# Reading a mixed-charge helical face: a minibinder against an ABC ATPase domain

The target is an ATP-binding cassette domain-containing protein from Bacteroidota, possibly only one domain of the full protein. Domains of this family bind and hydrolyse ATP to power other processes, often transport across membranes.

The site poses a chemical problem because it is several surfaces in one. One end is positively charged, the middle is greasy, and the far end carries acids. A binder has to satisfy all three at once, with a small helical body and few side chains to spare.

Target sequence: MLILQGVTYAHPNRDILFSDINFILNKQDKVAIKGNNGSGKTTLIKMLLGQLRPTSGTLTRADVKAIYIDQDYSLISNQLNVYEQAQQFNSGALQEHEIKTRLNRFLFTKEHWDKPCENLSGGEKMRLTLCSLTIGHQAPDIIILDEPTNNLDIQNIDILTAAVNEYEGTLLVVSHDEVFLKQIHVEDMISVE

Starting binder sequence: MSLEERALKQALKLAGPDRYEEIKEKVEELVKEYEKGGEISENEEQFIVAFIAGMIAEELKKQ

Structure prediction before any mutation:
């Protein structure tokens, strides 16, 4: 899916942020991204998403859909209500009653549909993110999780852990939560230096 | 493996086996409710399994 060969990045007119990153991300791999704070993990993620080009080396990318989920679940738009947020993921294929059925399955009932997303807890935002991913016409090929447990209580970490373990696509994860990393069975790592 | 079987396996993994019959009954009930809401797509199944399992585990831990 992704091949990194000698990947190096430096911001314009600045010292090298990381150098000589070599990695092969295969279909269905579960990989952690490791590195010290400020080592460029987020910059690497942006490259993997196609938002930045390496300063040198090569990044070869298959034609795949990748989705980025950060610790604040920023895919959830605080200005929208719950229904409007779910509808944003509807590429026109689902009728209104079908979206509402999906929302009900994730415990967003009629009383919740008009609730502003800014009033949702971290766990509720995580649930709405999962619900919204089901509304799209296909699952993403790659999910990138960036500290996804930091703002979740233990009970919602269990839900996320189960979701990751049922996900059949390719996973990249940045996390300091070693219990979570163990529970999702991370197989390899990319070191950023 | 059926949706019920996958959800039961994950629920037992999260909540532990001590309340097997209660967990099984809750899984069966939730799966039936989800199926009454219409066809469950392949894109949905993996997330629904996780959500059912997590909800049951959370409910049992509150007690």
């Amino acid at each position: 899916m992704l091949i990194l060969q000698g990947v190096t990045y430096a911001h314009p007119n600045r010292d090298i942020l990381f150098s000589d990153i070599n990695f092969i991300l295969n279909k269905q791999d579960k990989v952690a991204i490791k590195g010290n704070n400020g080592s460029g993990k987020t910059t690497l993620i942006k490259m993997l998403l196609g938002q930045l080009r390496p300063t040198s080396g090569t990044l070869t990318r298959a034609d795949v859909k990748a989705i980025y989920i950060d610790q604040d679940y920023s895919l959830i738009s605080n200005q929208l209500n719950v229904y409007e947020q779910a509808q944003q993921f509807n590429s026109g294929a689902l009728q209104e009653h079908e979206i509402k059925t999906r929302l009900n399955r994730f415990l967003f009932t009629k009383e919740h549909w008009d609730k502003p997303c800014e009033n949702l807890s971290g766990g509720e935002k995580m649930r709405l993110t999962l619900c919204s991913l089901t509304i799209g016409h296909q699952a993403p090929d790659i999910i990138i999780l960036d500290e996804p447990t930091n703002n979740l209580d233990i009970q919602n970490i269990d839900i996320l852990t189960a979701a990751v373990n049922e996900y059949e696509g390719t996973l990249l994860v940045v996390s300091h939560d070693e219990v979570f990393l163990k529970q999702i069975h991370v197989e390899d790592m990319i070191s950023v230096e | 493996m059926s949706l019920e079987e996958r959800a039961l396996k994950q629920a037992l993994k999260l909540a532990g086996p001590d309340r097997y019959e209660e967990i099984k009954e809750k899984v069966e009930e939730l799966v039936k409710e989800y199926e009454k809401g219409g066809e469950i797509s392949e894109n949905e199944e993996q997330f629904i399994v996780a959500f059912i399992a997590g909800m049951i585990a959370e409910e049992l831990k509150k007690q």

On the target, Arg102 and Arg105 form the basic end, Phe106, Leu107, Leu130 and Ile159 are greasy, Ala162 and Ala163 offer a shallow surface, and Asp158 and Glu166 supply the acids. The binder is a 63-residue minibinder with three helices. Helix 3 runs along much of the site, helix 1 lies towards the acids, and the turn between helices 2 and 3 sits by Arg105.

Everything here, structures and verdicts on binding alike, is computed from modelled complexes; nothing has been measured. Each round is compared with the incumbent, the best design so far, which at first is the starting binder.

## The basic end and the turn

The first round makes one replacement, Glu44Ala, near the start of helix 3. Binding-wise, the Glu44Ala variant is predicted to be impaired, and the incumbent stays. Glu44 forms salt bridges with the target's Arg102 and Arg105 and also rests against Thr134. Alanine has no charge to offer the two arginines, which probably explains the loss, although the model does not settle on a reliable placement for the variant.

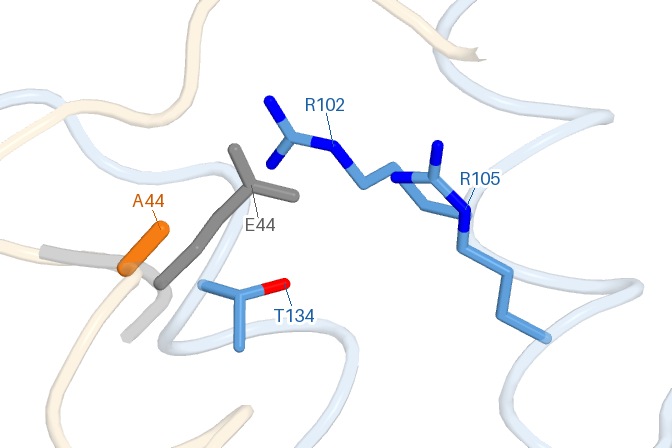
Glu44Ala close-up, with the old side chain in gray, the new one in orange and target residues Arg102, Arg105 and Thr134 in blue. Each close-up shows one of several predicted models, with close polar atoms joined by dashes; only those that persist from model to model count as bonds in the text.

The next round pairs Arg6Tyr on helix 1 with Gly38Asp in the turn. The double variant's affinity for the target is estimated to be lower than that of the incumbent, which is kept. Arg6 makes a salt bridge with the target's Glu166, while Gly38 uses its backbone to hydrogen-bond Arg105. Tyrosine cannot replace the positive charge facing Glu166, a likely handicap. With no dependable pose and two changes at once, the blame cannot be divided.

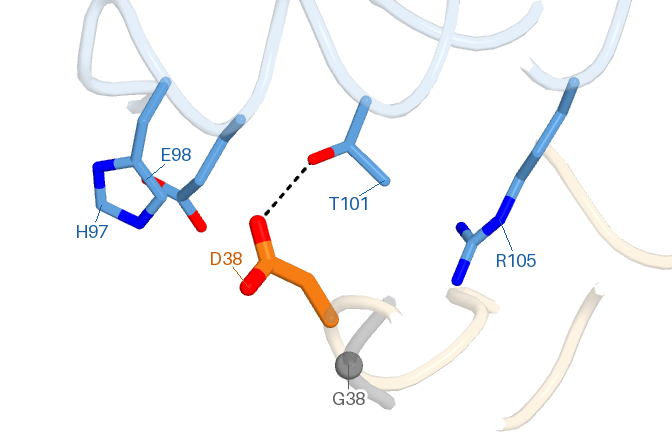
Gly38Asp close-up, with target residues His97, Glu98, Thr101 and Arg105.

Glu44 is then changed again, as Glu44Gln, together with Met55Asn farther along helix 3. Versus the incumbent, this pair is predicted to bind worse, so neither replacement is carried forward. Glutamine resembles glutamate in size but lacks its charge, and asparagine is polar where Met55 rests against the greasy Leu107 of the target. Either change could plausibly hurt; the modelled pose is too uncertain to say which matters more.

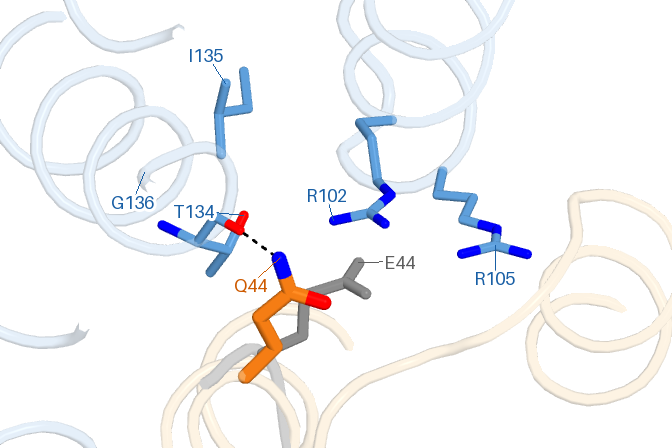
Glu44Gln close-up, with target residues Arg102, Arg105, Thr134, Ile135 and Gly136.

## Both ends of helix 3

This round combines Gln46Pro, near the start of helix 3, with Lys61Arg, near its end. If both are applied to the binder, binding is predicted to go up by a large margin, and the pair becomes the new incumbent. Gln46 touches the target's Glu166 and Tyr167 and its side chain hydrogen-bonds the backbone of Glu168; Pro46 keeps only the contact with Glu166. Arg61 preserves the salt bridge that Lys61 made with Asp158. Elsewhere, Phe47 reaches Ala163, Ile48 reaches Arg105 and Ala50 reaches Ile159, while a few other contacts disappear. Proline may help by stiffening the start of the helix, but the gain belongs to the pair, since neither change is tested alone.

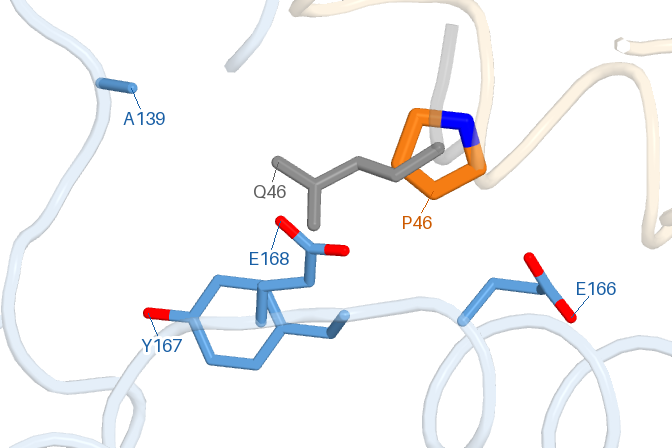
Gln46Pro close-up, with target residues Ala139, Glu166, Tyr167 and Glu168.

Position 46 changes once more in Pro46Lys, now alongside Gly54Pro in the body of helix 3. Binding-wise, the double variant is predicted to be severely impaired, and the incumbent stands. Pro46 rests against the target's Glu166, and Gly54 only grazes Ile159. A proline well inside a helix usually disrupts it, so Gly54Pro is a reasonable suspect. The lysine is not cleared, however, because the two arrive together and the variant has no trustworthy pose.

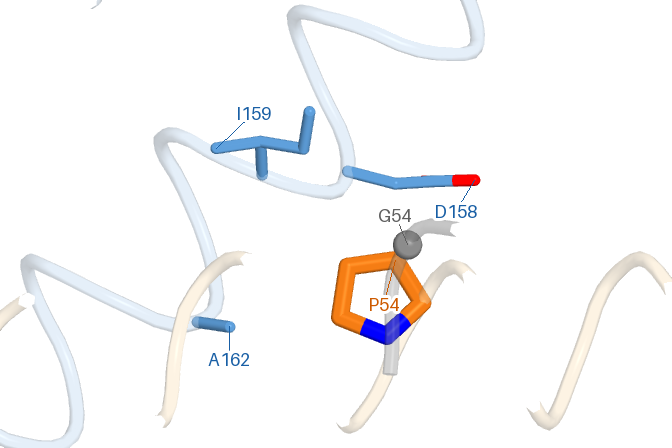
Gly54Pro close-up, with target residues Asp158, Ile159 and Ala162.

In the turn before helix 3, the next replacement is Glu39Pro. The Glu39Pro variant's affinity for the target is estimated to be higher than that of the incumbent, and it takes over that role. Residue 39 hydrogen-bonds Arg105 through its backbone both before and after, so the swap costs no listed contact. Asn43 also gains a side-chain hydrogen bond to the backbone of Thr134. Proline's restricted backbone may hold the turn in a suitable shape.

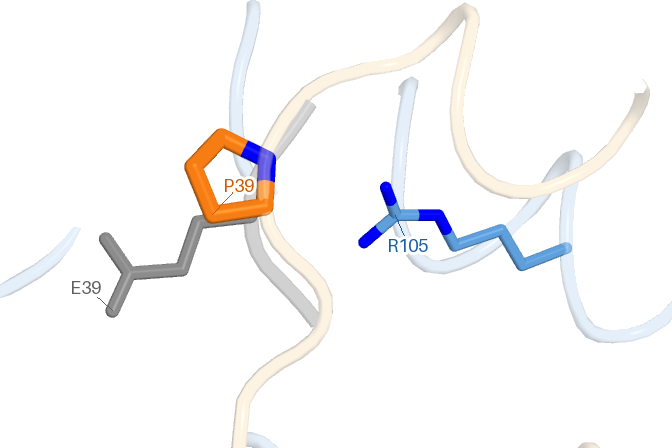
Glu39Pro close-up, with target residue Arg105.

## Away from the contact surface, and its edges

Two replacements come next at positions that do not touch the target: Pro17Glu in the loop after helix 1 and Val31Ala on helix 2. Versus the incumbent, the pair is predicted to bind worse, and it is dropped. Neither position has a steady contact with the target before or after, so the interface does not explain the result. An effect on the binder's own fold is possible, but the contacts cannot show it.

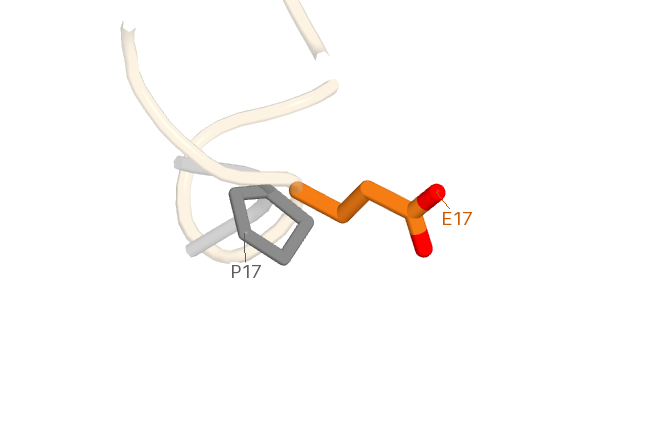
Pro17Glu close-up, with no target residue near enough to be drawn.

At the end of helix 2, the replacement is Gly37Glu. If it is applied to the binder, binding is predicted to stay about flat, so the incumbent is retained. Gly37 only brushes Thr101 and Arg105, and Glu37 does little more, adding a light touch on Asn104. Although glutamate could in principle pair with Arg105, no salt bridge appears in the model, which fits the lack of benefit.

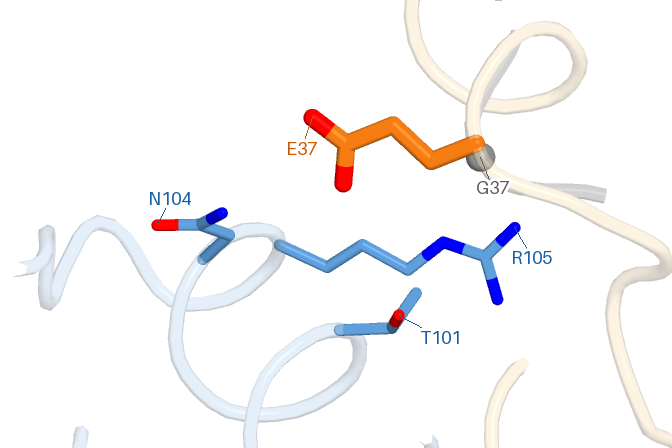
Gly37Glu close-up, with target residues Thr101, Asn104 and Arg105.

On helix 1, Leu14Val trims a greasy side chain. Binding-wise, the Leu14Val variant is predicted to be strongly impaired, and the incumbent remains. Leu14 lies against the target's Asp158; Val14 makes no steady contact at all. The salt bridge between Arg61 and Asp158 disappears too. Valine is shorter than leucine, so it probably fails to fill the space beside Asp158.

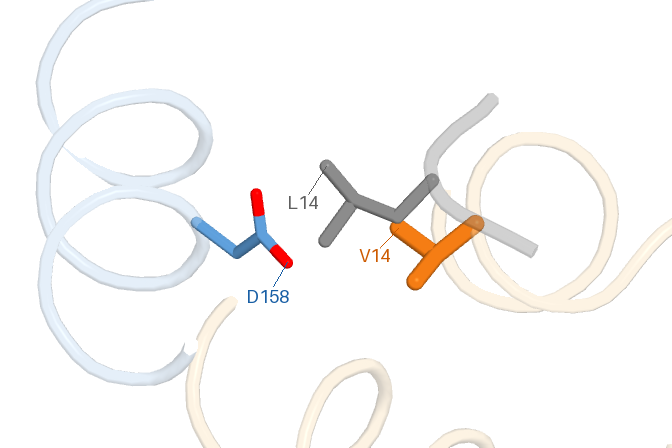
Leu14Val close-up, with target residue Asp158.

## The length of helix 3

This round joins Glu44Lys with Glu58Arg, both on helix 3. The double variant's affinity for the target is estimated to be far lower than that of the incumbent, which is kept. Glu44 holds its salt bridges with Arg102 and Arg105, so a lysine there sets positive charge against positive charge, a likely source of trouble. Glu58 rests against Gln155, and the share owed to Glu58Arg remains unknown, as the variant's pose is unreliable.

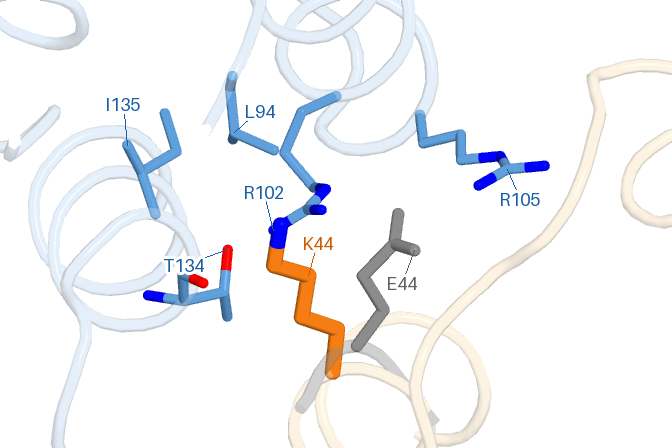
Glu44Lys close-up, the variant laid onto the earlier design's pose, with target residues Leu94, Arg102, Arg105, Thr134 and Ile135.

Midway along the helix, Ala50Val adds a little bulk. Versus the incumbent, Ala50Val is predicted to bind much worse, and it is not carried forward. Ala50 nestles against Ile159, Ala162 and Ala163; Val50 merely skims the first two. On helix 1, Gln10 loses its contact and hydrogen bond with Glu166, and Leu14 loses Asp158. The likeliest reading is that the larger side chain does not fit this close approach.

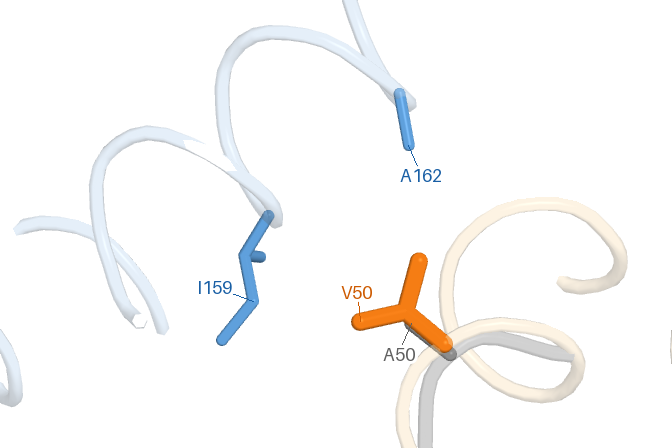
Ala50Val close-up, the old binder laid onto the new pose, with target residues Ile159 and Ala162.

One residue along, Phe51Met exchanges an aromatic ring for a flexible chain. If it is applied to the binder, binding is predicted to go up by a large margin, making this the new incumbent. Phe51 sits against Phe106, Arg127 and Ile159, and Met51 keeps all three while adding Leu107. Glu44 now touches Thr134 and Ile48 touches Phe106, though Pro39 loses its backbone hydrogen bond to Arg105 and Asn43 loses its bond to the backbone of Thr134. Methionine's flexibility probably lets it follow this greasy surface more closely.

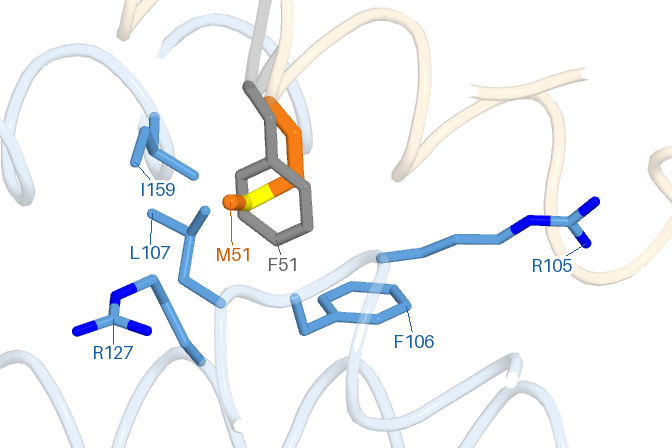
Phe51Met close-up, with target residues Arg105, Phe106, Leu107, Arg127 and Ile159.

Near the start of the helix, Asn43Ile swaps a polar side chain for a greasy one. Binding-wise, the Asn43Ile variant is predicted to be essentially unchanged, so the incumbent holds. Asn43 touches Thr134 and its side chain hydrogen-bonds the backbone of Gly136. Ile43 keeps the first contact and gives up the second. Its added greasy surface may offset the missing hydrogen bond.

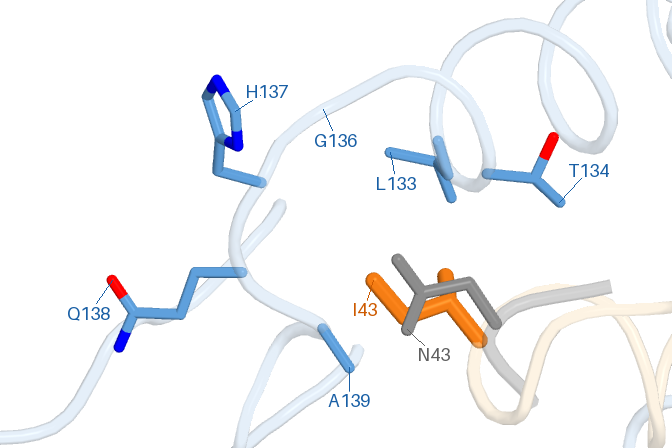
Asn43Ile close-up, with target residues Leu133, Thr134, Gly136, His137, Gln138 and Ala139.

Farther down, Ala53Tyr puts a large aromatic where a small residue stood. The Ala53Tyr variant's affinity for the target is estimated to be lower than that of the incumbent, which is retained. Ala53 just meets Ala162, whereas Tyr53 lies against both Asp158 and Ala162. Yet Gln10 loses Ala162, Leu14 loses Asp158 and Ile48 loses Phe106. The bulky ring probably gains its own contacts at its neighbours' expense.

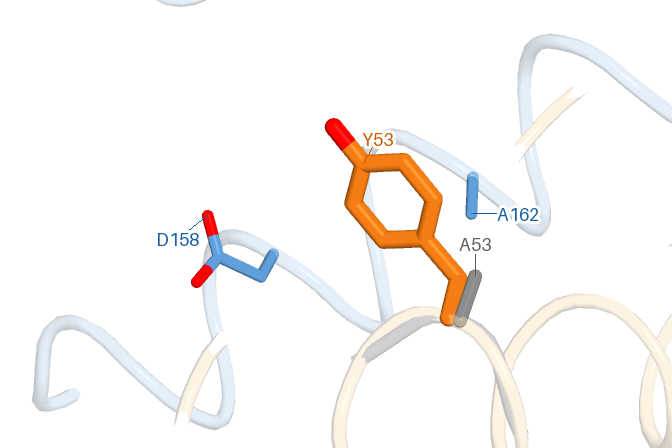
Ala53Tyr close-up, with target residues Asp158 and Ala162.

## The acidic end and the turn again

Arg6Tyr now returns, this time alone. Versus the incumbent, Arg6Tyr is predicted to bind much worse, and Arg6 stays. The salt bridge with Glu166 is replaced by a glancing touch from the tyrosine. Losing the positive charge opposite this acid is the probable cause.

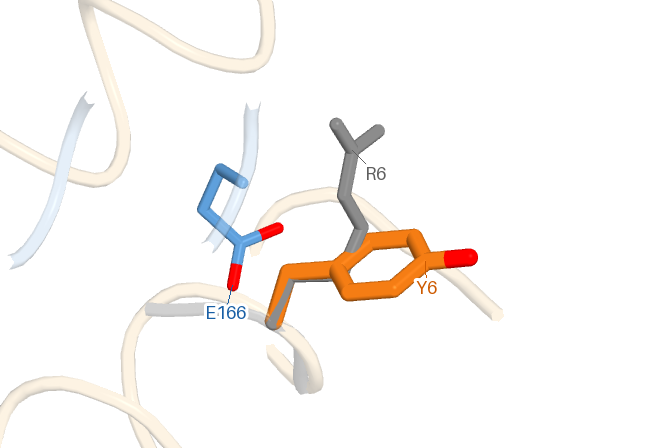
Arg6Tyr close-up, with target residue Glu166.

In the turn, the replacement is Gly38Gln. If it is applied to the binder, binding is predicted to stay about flat, and the incumbent is unchanged. Gln38 keeps the backbone hydrogen bond to Arg105, lies against Glu98 and Thr101, and hydrogen-bonds Thr101. These extra polar contacts bring no predicted gain, perhaps because they only replace contacts with water.

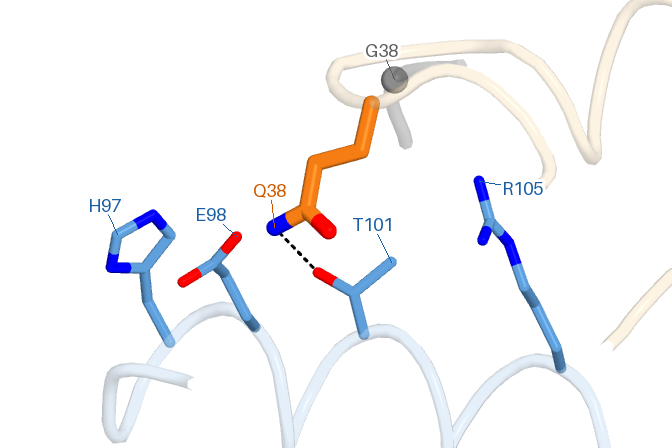
Gly38Gln close-up, with target residues His97, Glu98, Thr101 and Arg105.

That was the last round. The best design overall is the Phe51Met incumbent, which also carries Gln46Pro, Lys61Arg and Glu39Pro. It is predicted to bind far better than the starting binder.

Final binder sequence: MSLEERALKQALKLAGPDRYEEIKEKVEELVKEYEKGGPISENEEPFIVAMIAGMIAEELRKQ

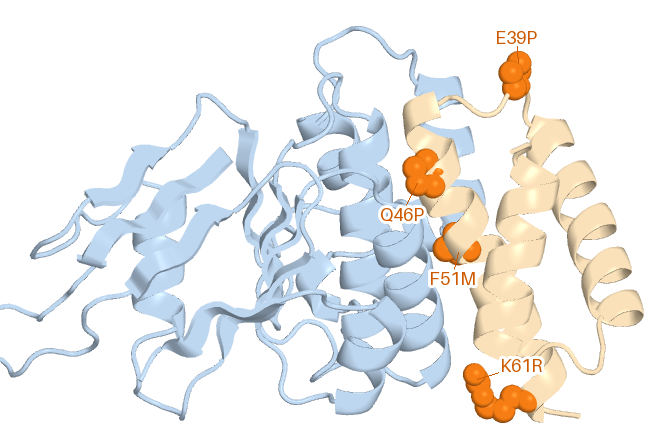
The whole final complex, with the target in pale blue, the binder in pale orange and the side chains that differ from the start as orange spheres.

## What this target wants from a binder

The predictions favor a binder that matches each part of the surface in turn. Opposite Arg102 and Arg105, position 44 calls for a negative charge: alanine does worse, and so do the glutamine and lysine variants, though those two came with other changes. Opposite Glu166, position 6 calls for a positive charge, and tyrosine is a poor substitute. A basic residue at position 61 suits Asp158, but any advantage of arginine over lysine is unproven.

The greasy middle favors a flexible methionine at 51 over phenylalanine. Leucine at 14 is preferred to the shorter valine. Positions 50 and 53 should stay small, because added bulk there coincides with lost contacts on helix 1. Keeping Met55 greasy is sensible, though its only test was shared with a change at 44.

Proline is favored at 39 and, with less certainty, at 46, where it was only ever judged in company. Proline at 54 is best avoided, with the same caution. Positions 37, 38 and 43 tolerate the single changes tried and offer little predicted gain. Finally, a residue that never touches the target is not automatically free to change, as the paired replacements at 17 and 31 suggest.